A valine set among acidic residues, on a helix near the end of the chain, was the most distinctive feature of the site examined here. The target was a PIN domain-containing protein from Actinomycetes, and the binder was a helical minibinder of 88 residues.

Target sequence: MPEPLVYVDSDIFLNVIKKEKGLWPNSYKVLRAAYRGDIQIVASTLLLVELNGRKGDVDASERDRIVEEYLERLEIQWVEVDLLVAREVRQLADKYKLRGPDATHLATAVRTKADYFFSRDKAFPYGTTVGITHVTNPREVWDPTTDDAEIDVQAAAEVGPA

Starting binder sequence: SFNLALFRVARRYGVSGDNMRKFFKALFDQKAKGLSDDDARAIYQKYAAPSLPLSDKVLDKLVTALRANVEASSKEGVMKSLDDFLAQ

Structure prediction before any mutation:
Amino acid sequence: MPEPLVYVDSDIFLNVIKKEKGLWPNSYKVLRAAYRGDIQIVASTLLLVELNGRKGDVDASERDRIVEEYLERLEIQWVEVDLLVAREVRQLADKYKLRGPDATHLATAVRTKADYFFSRDKAFPYGTTVGITHVTNPREVWDPTTDDAEIDVQAAAEVGPA
Amino acid sequence: SFNLALFRVARRYGVSGDNMRKFFKALFDQKAKGLSDDDARAIYQKYAAPSLPLSDKVLDKLVTALRANVEASSKEGVMKSLDDFLAQ
Repeated sequence: MPEPLVYVDSDIFLNVIKKEKGLWPNSYKVLRAAYRGDIQIVASTLLLVELNGRKGDVDASERDRIVEEYLERLEIQWVEVDLLVAREVRQLADKYKLRGPDATHLATAVRTKADYFFSRDKAFPYGTTVGITHVTNPREVWDPTTDDAEIDVQAAAEVGPA
Repeated sequence: SFNLALFRVARRYGVSGDNMRKFFKALFDQKAKGLSDDDARAIYQKYAAPSLPLSDKVLDKLVTALRANVEASSKEGVMKSLDDFLAQ
């Protein structure tokens, strides 16, 4: 089976950029799963507009590092906001009471047949399926009680030197 | 060994080879001044945490092992092992 297609919106990256307490470790876990090849990230080019549009909240060197470590290293499937996406935005915005940018992200995910749509914005219809796309919280795809990275690091630490 | 186990985990979870080199170099450079728990955590936060964030509990265990490893190892030996690992 091919790896799951996972749509992320800008909030996942902004959690990391802003180091939002309580949120950013789980957002890193999603990005890290993509780096390992366990999932394939799909994203709208609107994400780049949102990330690049950040005003002075984040040190420029930290933003450049996030772009270098994640956006350039992840093999993200980028999807343009074309006419087909734009036409679907109206219907989704009406149905789910979403602002244009949010509806654009959801439309992109649904149109690319992403398996999961991850966002932390409460406006999205969590726990529903739109088309084939499961709208969910990052924690629901990743089991926090059996975090592979935590287990593997702990096992390495227990090897210890001599 | 501990080094090989850690190199494999770091690579598996997305820590770049360049950041691995910087991470270990910083640990050994700090050794001459005294490598505290806080020093090791700061170095981890700078070079590894962006790719591999850890809970405080697991990070504390890793820090204990890292400090012991730095005391038991030479910079030259660890950096050669890392270079050999990354060449594979």

Each candidate introduced one or more swaps into the best binder so far, the current lead, and was compared with it. All structures and outcomes were computed predictions, and none was measured in a laboratory. The starting design could not be placed on the target with confidence.

## Candidate 1: Asn19Arg

The first swap replaced Asn19, a neutral residue in the binder's second helix with no assignable contacts, with a long, positively charged arginine. The candidate ranked about the same and was set aside. Its position remained uncertain, so added charge here was apparently not enough to orient the binder.

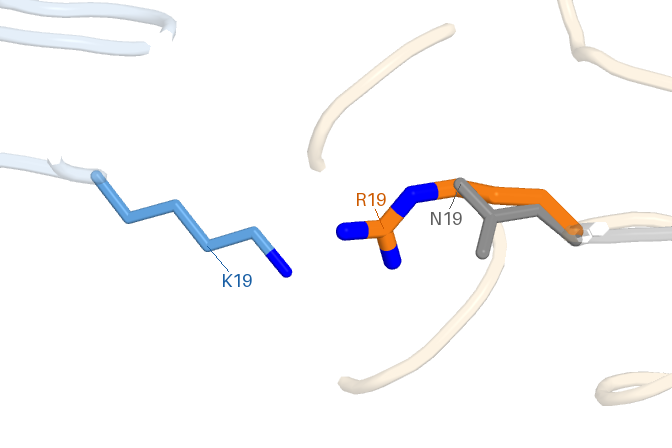
Asn19Arg is shown near target Lys19, with the old binder laid onto the new pose, the old side chain gray, the new one orange and the target residue blue. Each close-up shows one of several predicted models, with close polar atoms joined by dashes; a bond that most other predictions lack is treated as absent in the text.

## Candidate 2: Arg11His

Arg11 in the binder's first helix, also without a known partner, became a shorter and largely uncharged histidine. Predicted affinity was essentially unchanged, and the starting design stayed in place. No reliable binding geometry emerged.

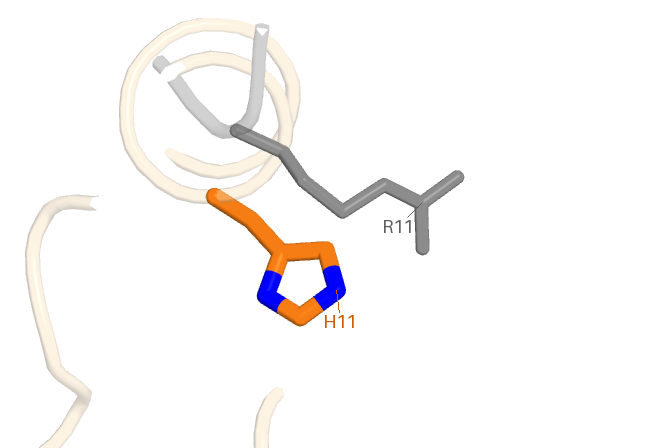
Arg11His is shown with no target residue close enough to be drawn.

## Candidate 3: Tyr13Asp

Tyr13Asp exchanged an aromatic ring in the first helix, whose contacts were undefined, for a small acidic group. The swap was computed to be roughly neutral and was not kept. With neither version docked convincingly, the comparison said little about this position.

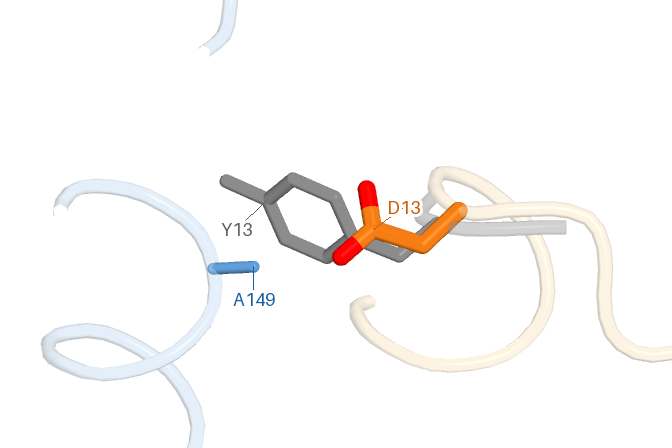
Tyr13Asp is shown beside target Ala149, with the old binder laid onto the new pose.

## Candidate 4: Arg12Trp

The neighboring binder residue, Arg12, likewise had no established contacts and was changed to a bulky tryptophan. Predicted binding was about as before, and arginine was retained. The added aromatic surface did not settle the binder on the target.

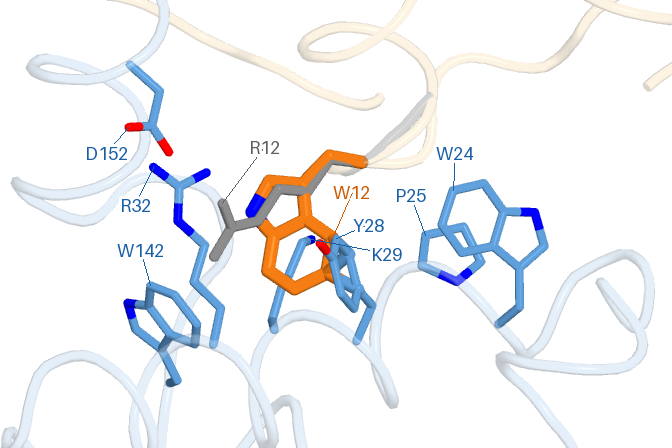
Arg12Trp is shown among target residues including Trp24, Tyr28, Lys29 and Trp142, with the old binder laid onto the new pose.

## Candidate 5: Arg11Leu/Ala49Tyr/Leu52Asp/Val58Trp

This candidate combined Arg11Leu in the first helix, Ala49Tyr in the third, Leu52Asp in the following loop and Val58Trp in the fourth helix. None of the original residues had a defined partner. It ranked lower than the starting design and was discarded. Its placement was still unresolved, so no contact or single swap could account for the decline.

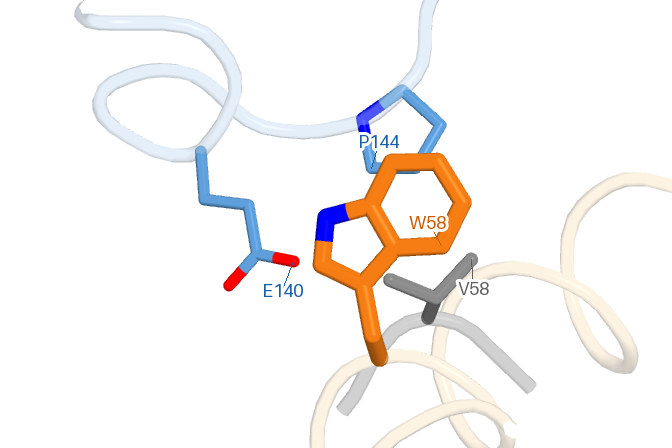
Val58Trp is shown near target Glu140 and Pro144, with the old binder laid onto the new pose.

## Candidate 6: Ala10Met

Ala10, a residue of the binder's first helix with no assignable contacts, was replaced by the longer, flexible methionine. Predicted affinity was higher, and this candidate became the current lead. The binder now adopted a definable pose, although Met10 itself made no consistent contact with the target. The effect may have been indirect, perhaps through better packing within the binder.

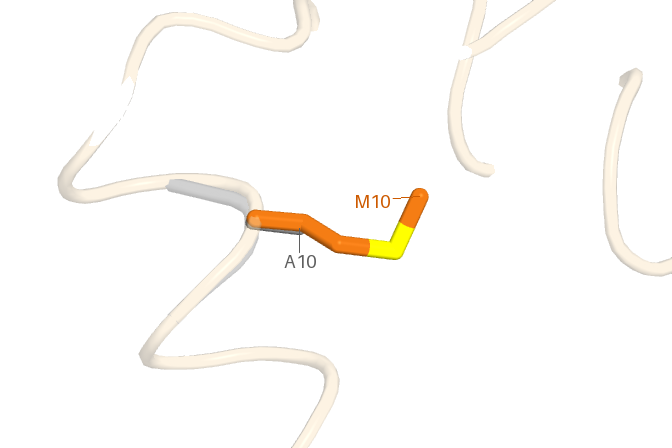
Ala10Met is shown with the old binder laid onto the new pose and no target residue near enough to draw.

## Candidate 7: Val9Ala

In the current lead, Val9 of the first helix rested against target Asp152 and Val153. Trimming it to alanine was computed to be unfavorable, and valine stayed. The pose became uncertain again, which suggested that a lone methyl group could not fill the space that the branched side chain had occupied against the target helix.

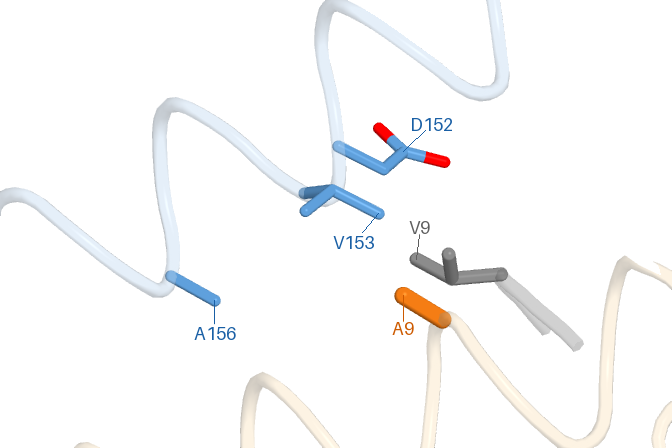
Val9Ala is shown with target Asp152, Val153 and Ala156.

## Candidate 8: Leu54Tyr

Leu54, in the loop before the binder's fourth helix, lay against target Val153 and was swapped for tyrosine. The candidate ranked far worse and was dropped. It had no dependable placement, probably because a rigid ring with a polar tip fitted poorly where leucine had offered a compact aliphatic surface.

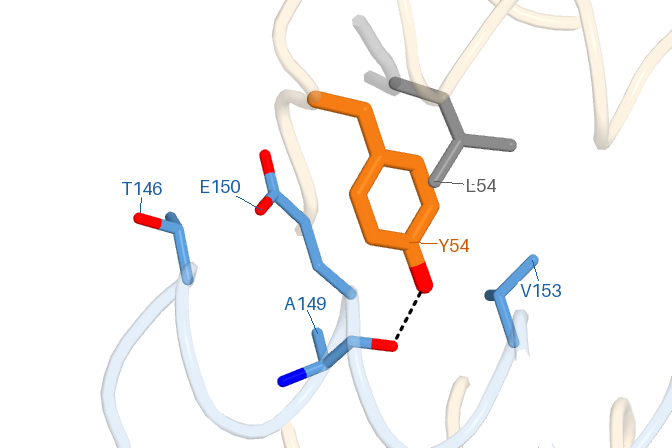
Leu54Tyr is shown with target Thr146, Ala149, Glu150 and Val153.

## Candidate 9: Leu62Ala

Leu62 in the binder's fourth helix also packed against target Val153, and it was shortened to alanine. Predicted binding was much stronger, and the swap joined Ala10Met in the current lead. Ala62 only grazed target Val153, while binder Leu54 gained a contact with target Glu150. In this particular sequence, the smaller side chain may have let the nearby loop settle closer to the target.

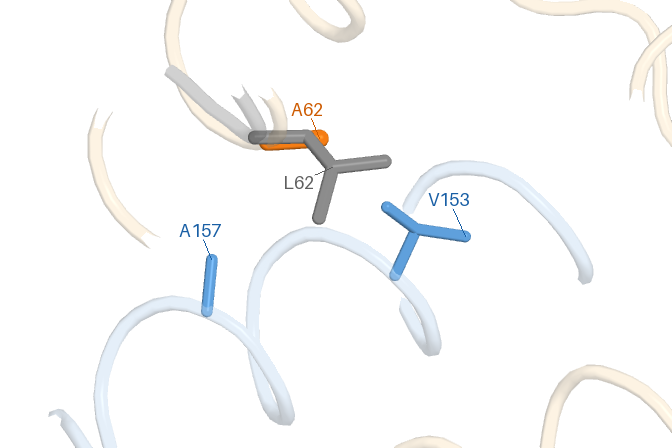
Leu62Ala is shown with target Val153 and Ala157.

## Candidate 10: Tyr13Trp

Binder Tyr13 now lay across target Asp148, Ala149 and Asp152 and formed a hydrogen bond to the last of these. With tryptophan in its place, predicted affinity was far lower, so tyrosine was kept. The complex could no longer be modelled with confidence. Tryptophan preserved aromatic character but was wider and lacked the hydroxyl, so both shape and hydrogen bond geometry probably mattered.

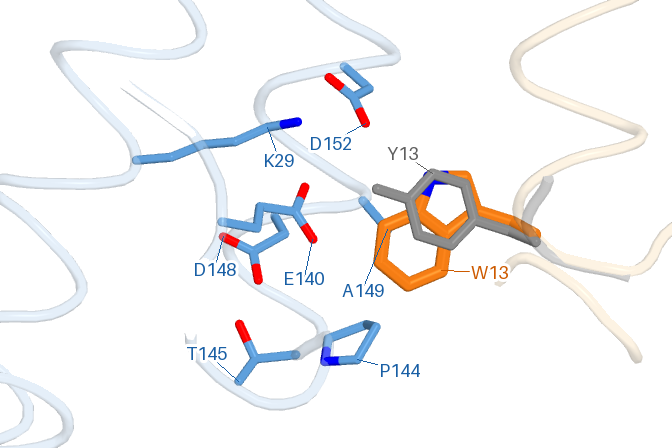
Tyr13Trp is shown laid onto the earlier design's pose, near target residues including Asp148, Ala149 and Asp152.

## Candidate 11: Arg12Lys/Tyr13Thr/Leu54Val/Val58Pro

Arg12Lys altered a residue that formed a salt bridge with target Glu140, and Tyr13Thr removed the ring beside target Asp152. Leu54Val shortened the loop residue on target Glu150 and Val153, while Val58Pro replaced a fourth-helix residue touching target Glu150, Val153 and Gln154.

Together the swaps were computed to be strongly unfavorable, and none was carried forward. No clear pose survived. The shorter side chains may have fallen short of their partners, and proline may have disturbed the helix, but these effects could not be separated.

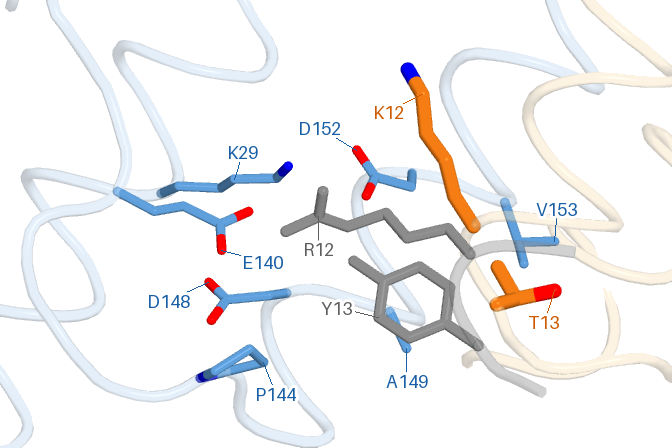
Tyr13Thr and Arg12Lys are shown laid onto the earlier design's pose, near target residues including Glu140, Asp148 and Asp152.

## Candidate 12: Arg12Ala/Tyr13Val/Ser55Lys/Ala65Leu

Arg12Ala and Tyr13Val placed small nonpolar groups where the binder had bonded to target Glu140 and Asp152. Ser55Lys changed a loop residue that hydrogen bonded to target Glu150 through both backbone and side chain, and Ala65Leu enlarged a fourth-helix residue lying on target Ala157.

The candidate ranked far lower, leaving the current lead unchanged, and its position on the target was unresolved. Loss of polar bonds to the acidic residues was a plausible cause, as was crowding at binder position 65, although neither was tested alone.

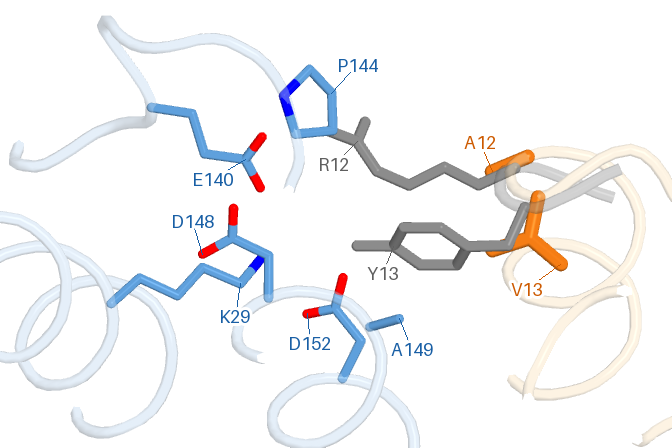
Tyr13Val and Arg12Ala are shown laid onto the earlier design's pose, near target residues including Lys29, Glu140 and Asp152.

## Candidate 13: Leu54Lys

Leu54Lys put a positive charge on the loop residue that covered target Glu150 and Val153. Predicted binding was weaker, and leucine was retained.

Despite the nearby glutamate, Lys54 found no stable partner, and binder Ser55 lost its hydrogen bonds to target Glu150. New packing by binder Pro53 on target Ala149 and Glu150, and by binder Asn69 on target Pro161, did not compensate. Taken with Leu54Tyr, this suggested that leucine's aliphatic fit held the loop in position for hydrogen bonding.

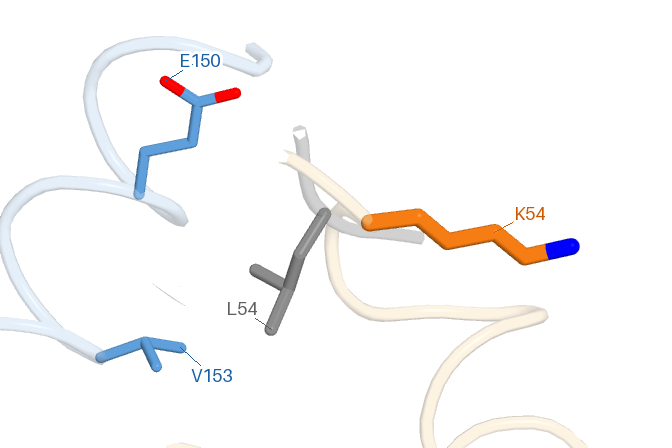
Leu54Lys is shown with target Glu150 and Val153.

## Candidate 14: Lys61Val/Ala62Leu/Ala68Pro/Ser74Thr

Three swaps fell in the fourth helix, at residues that made only glancing contact: Lys61Val near target Gln154 and Ala157, Ala62Leu near target Val153, and Ala68Pro near target Pro161. The fourth, Ser74Thr, changed a loop residue with no persistent target contact. The candidate ranked better and became the current lead, with all four carried forward.

Val61 still only brushed the same partners, the restored Leu62 packed against target Val153, and neither Pro68 nor Thr74 engaged the target consistently. No single swap could be credited. Because removing Leu62 had earlier been strongly favorable, its value may have depended on its neighbors, or the other swaps may have outweighed its cost.

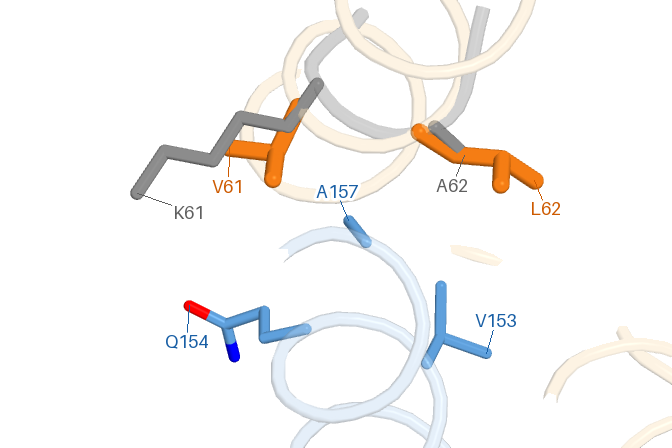
Lys61Val and Ala62Leu are shown with target Val153, Gln154 and Ala157.

## Candidate 15: Ser1Tyr/Arg12Asn/Tyr13Arg/Val58Asn

Ser1Tyr enlarged the binder's first residue, which skimmed target Val159. Arg12Asn removed a charge that lay close to the like charge of target Lys29 but formed salt bridges with target Glu140 and Asp152. Tyr13Arg replaced a residue that rested on target Ala149 and Asp152 and hydrogen bonded to that aspartate and the backbone of target Asp148. Val58Asn put an amide where valine had met target Glu150, Val153 and Gln154.

Predicted affinity was much lower, and the swaps were discarded. The binder lost its defined pose, plausibly because salt bridges and nonpolar packing were given up together, though the share of each swap was unknown.

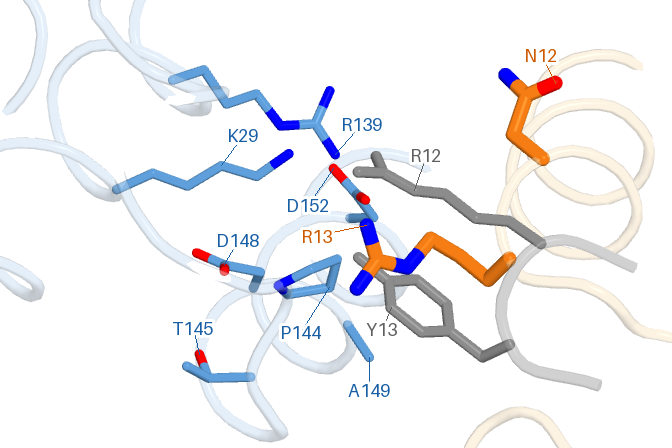
Tyr13Arg and Arg12Asn are shown among target residues including Lys29, Asp148, Ala149 and Asp152.

## Candidate 16: Ala5Met

Ala5 in the binder's first helix sat against target Ala156 and was lengthened to methionine. The candidate ranked about level with the current lead and was not adopted. Met5 reached target Val159 as well as Ala156, but binder Val9 lost its contact with target Val153. The gain at the edge of the site may have been offset by the loss at its center.

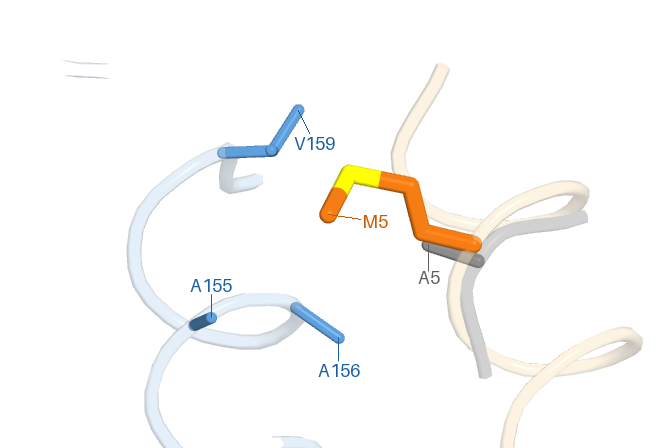
Ala5Met is shown with target Ala155, Ala156 and Val159.

## The resulting design and the preferences of the site

The best design was candidate 14, which ranked far higher than the start and had a confidently predicted interface. It carried Ala10Met/Lys61Val/Ala68Pro/Ser74Thr, with position 62 back at its original leucine.

Final binder sequence: SFNLALFRVMRRYGVSGDNMRKFFKALFDQKAKGLSDDDARAIYQKYAAPSLPLSDKVLDVLVTALRPNVEASTKEGVMKSLDDFLAQ

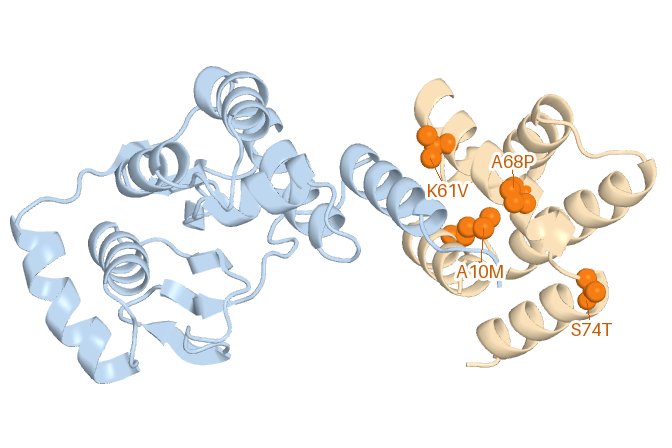
The whole final complex is shown with the target pale blue, the binder pale orange and the side chains that differ from the start as orange spheres.

The residues that carried the interface were all present at the start, so the retained swaps probably helped by positioning them. The predictions favored an aliphatic cluster of binder Val9, Leu54, Val58 and Leu62 around target Val153, although alanine was preferred at position 62 in an earlier background. Further along the site, binder Phe2 covered target Ala156, Ala157, Val159 and Gly160, but was never varied. Small residues sufficed at binder positions 5 and 65, opposite the target's alanines.

For the acidic residues, the predictions favored well-placed polar partners: binder Arg12 bridging target Glu140 and Asp152, binder Tyr13 offering its ring and hydroxyl to target Asp152, and binder Ser55 bonding to target Glu150. They disfavored shrinking binder Val9, putting tyrosine or lysine in place of Leu54, enlarging Tyr13 to tryptophan, and combined swaps that replaced both Arg12 and Tyr13.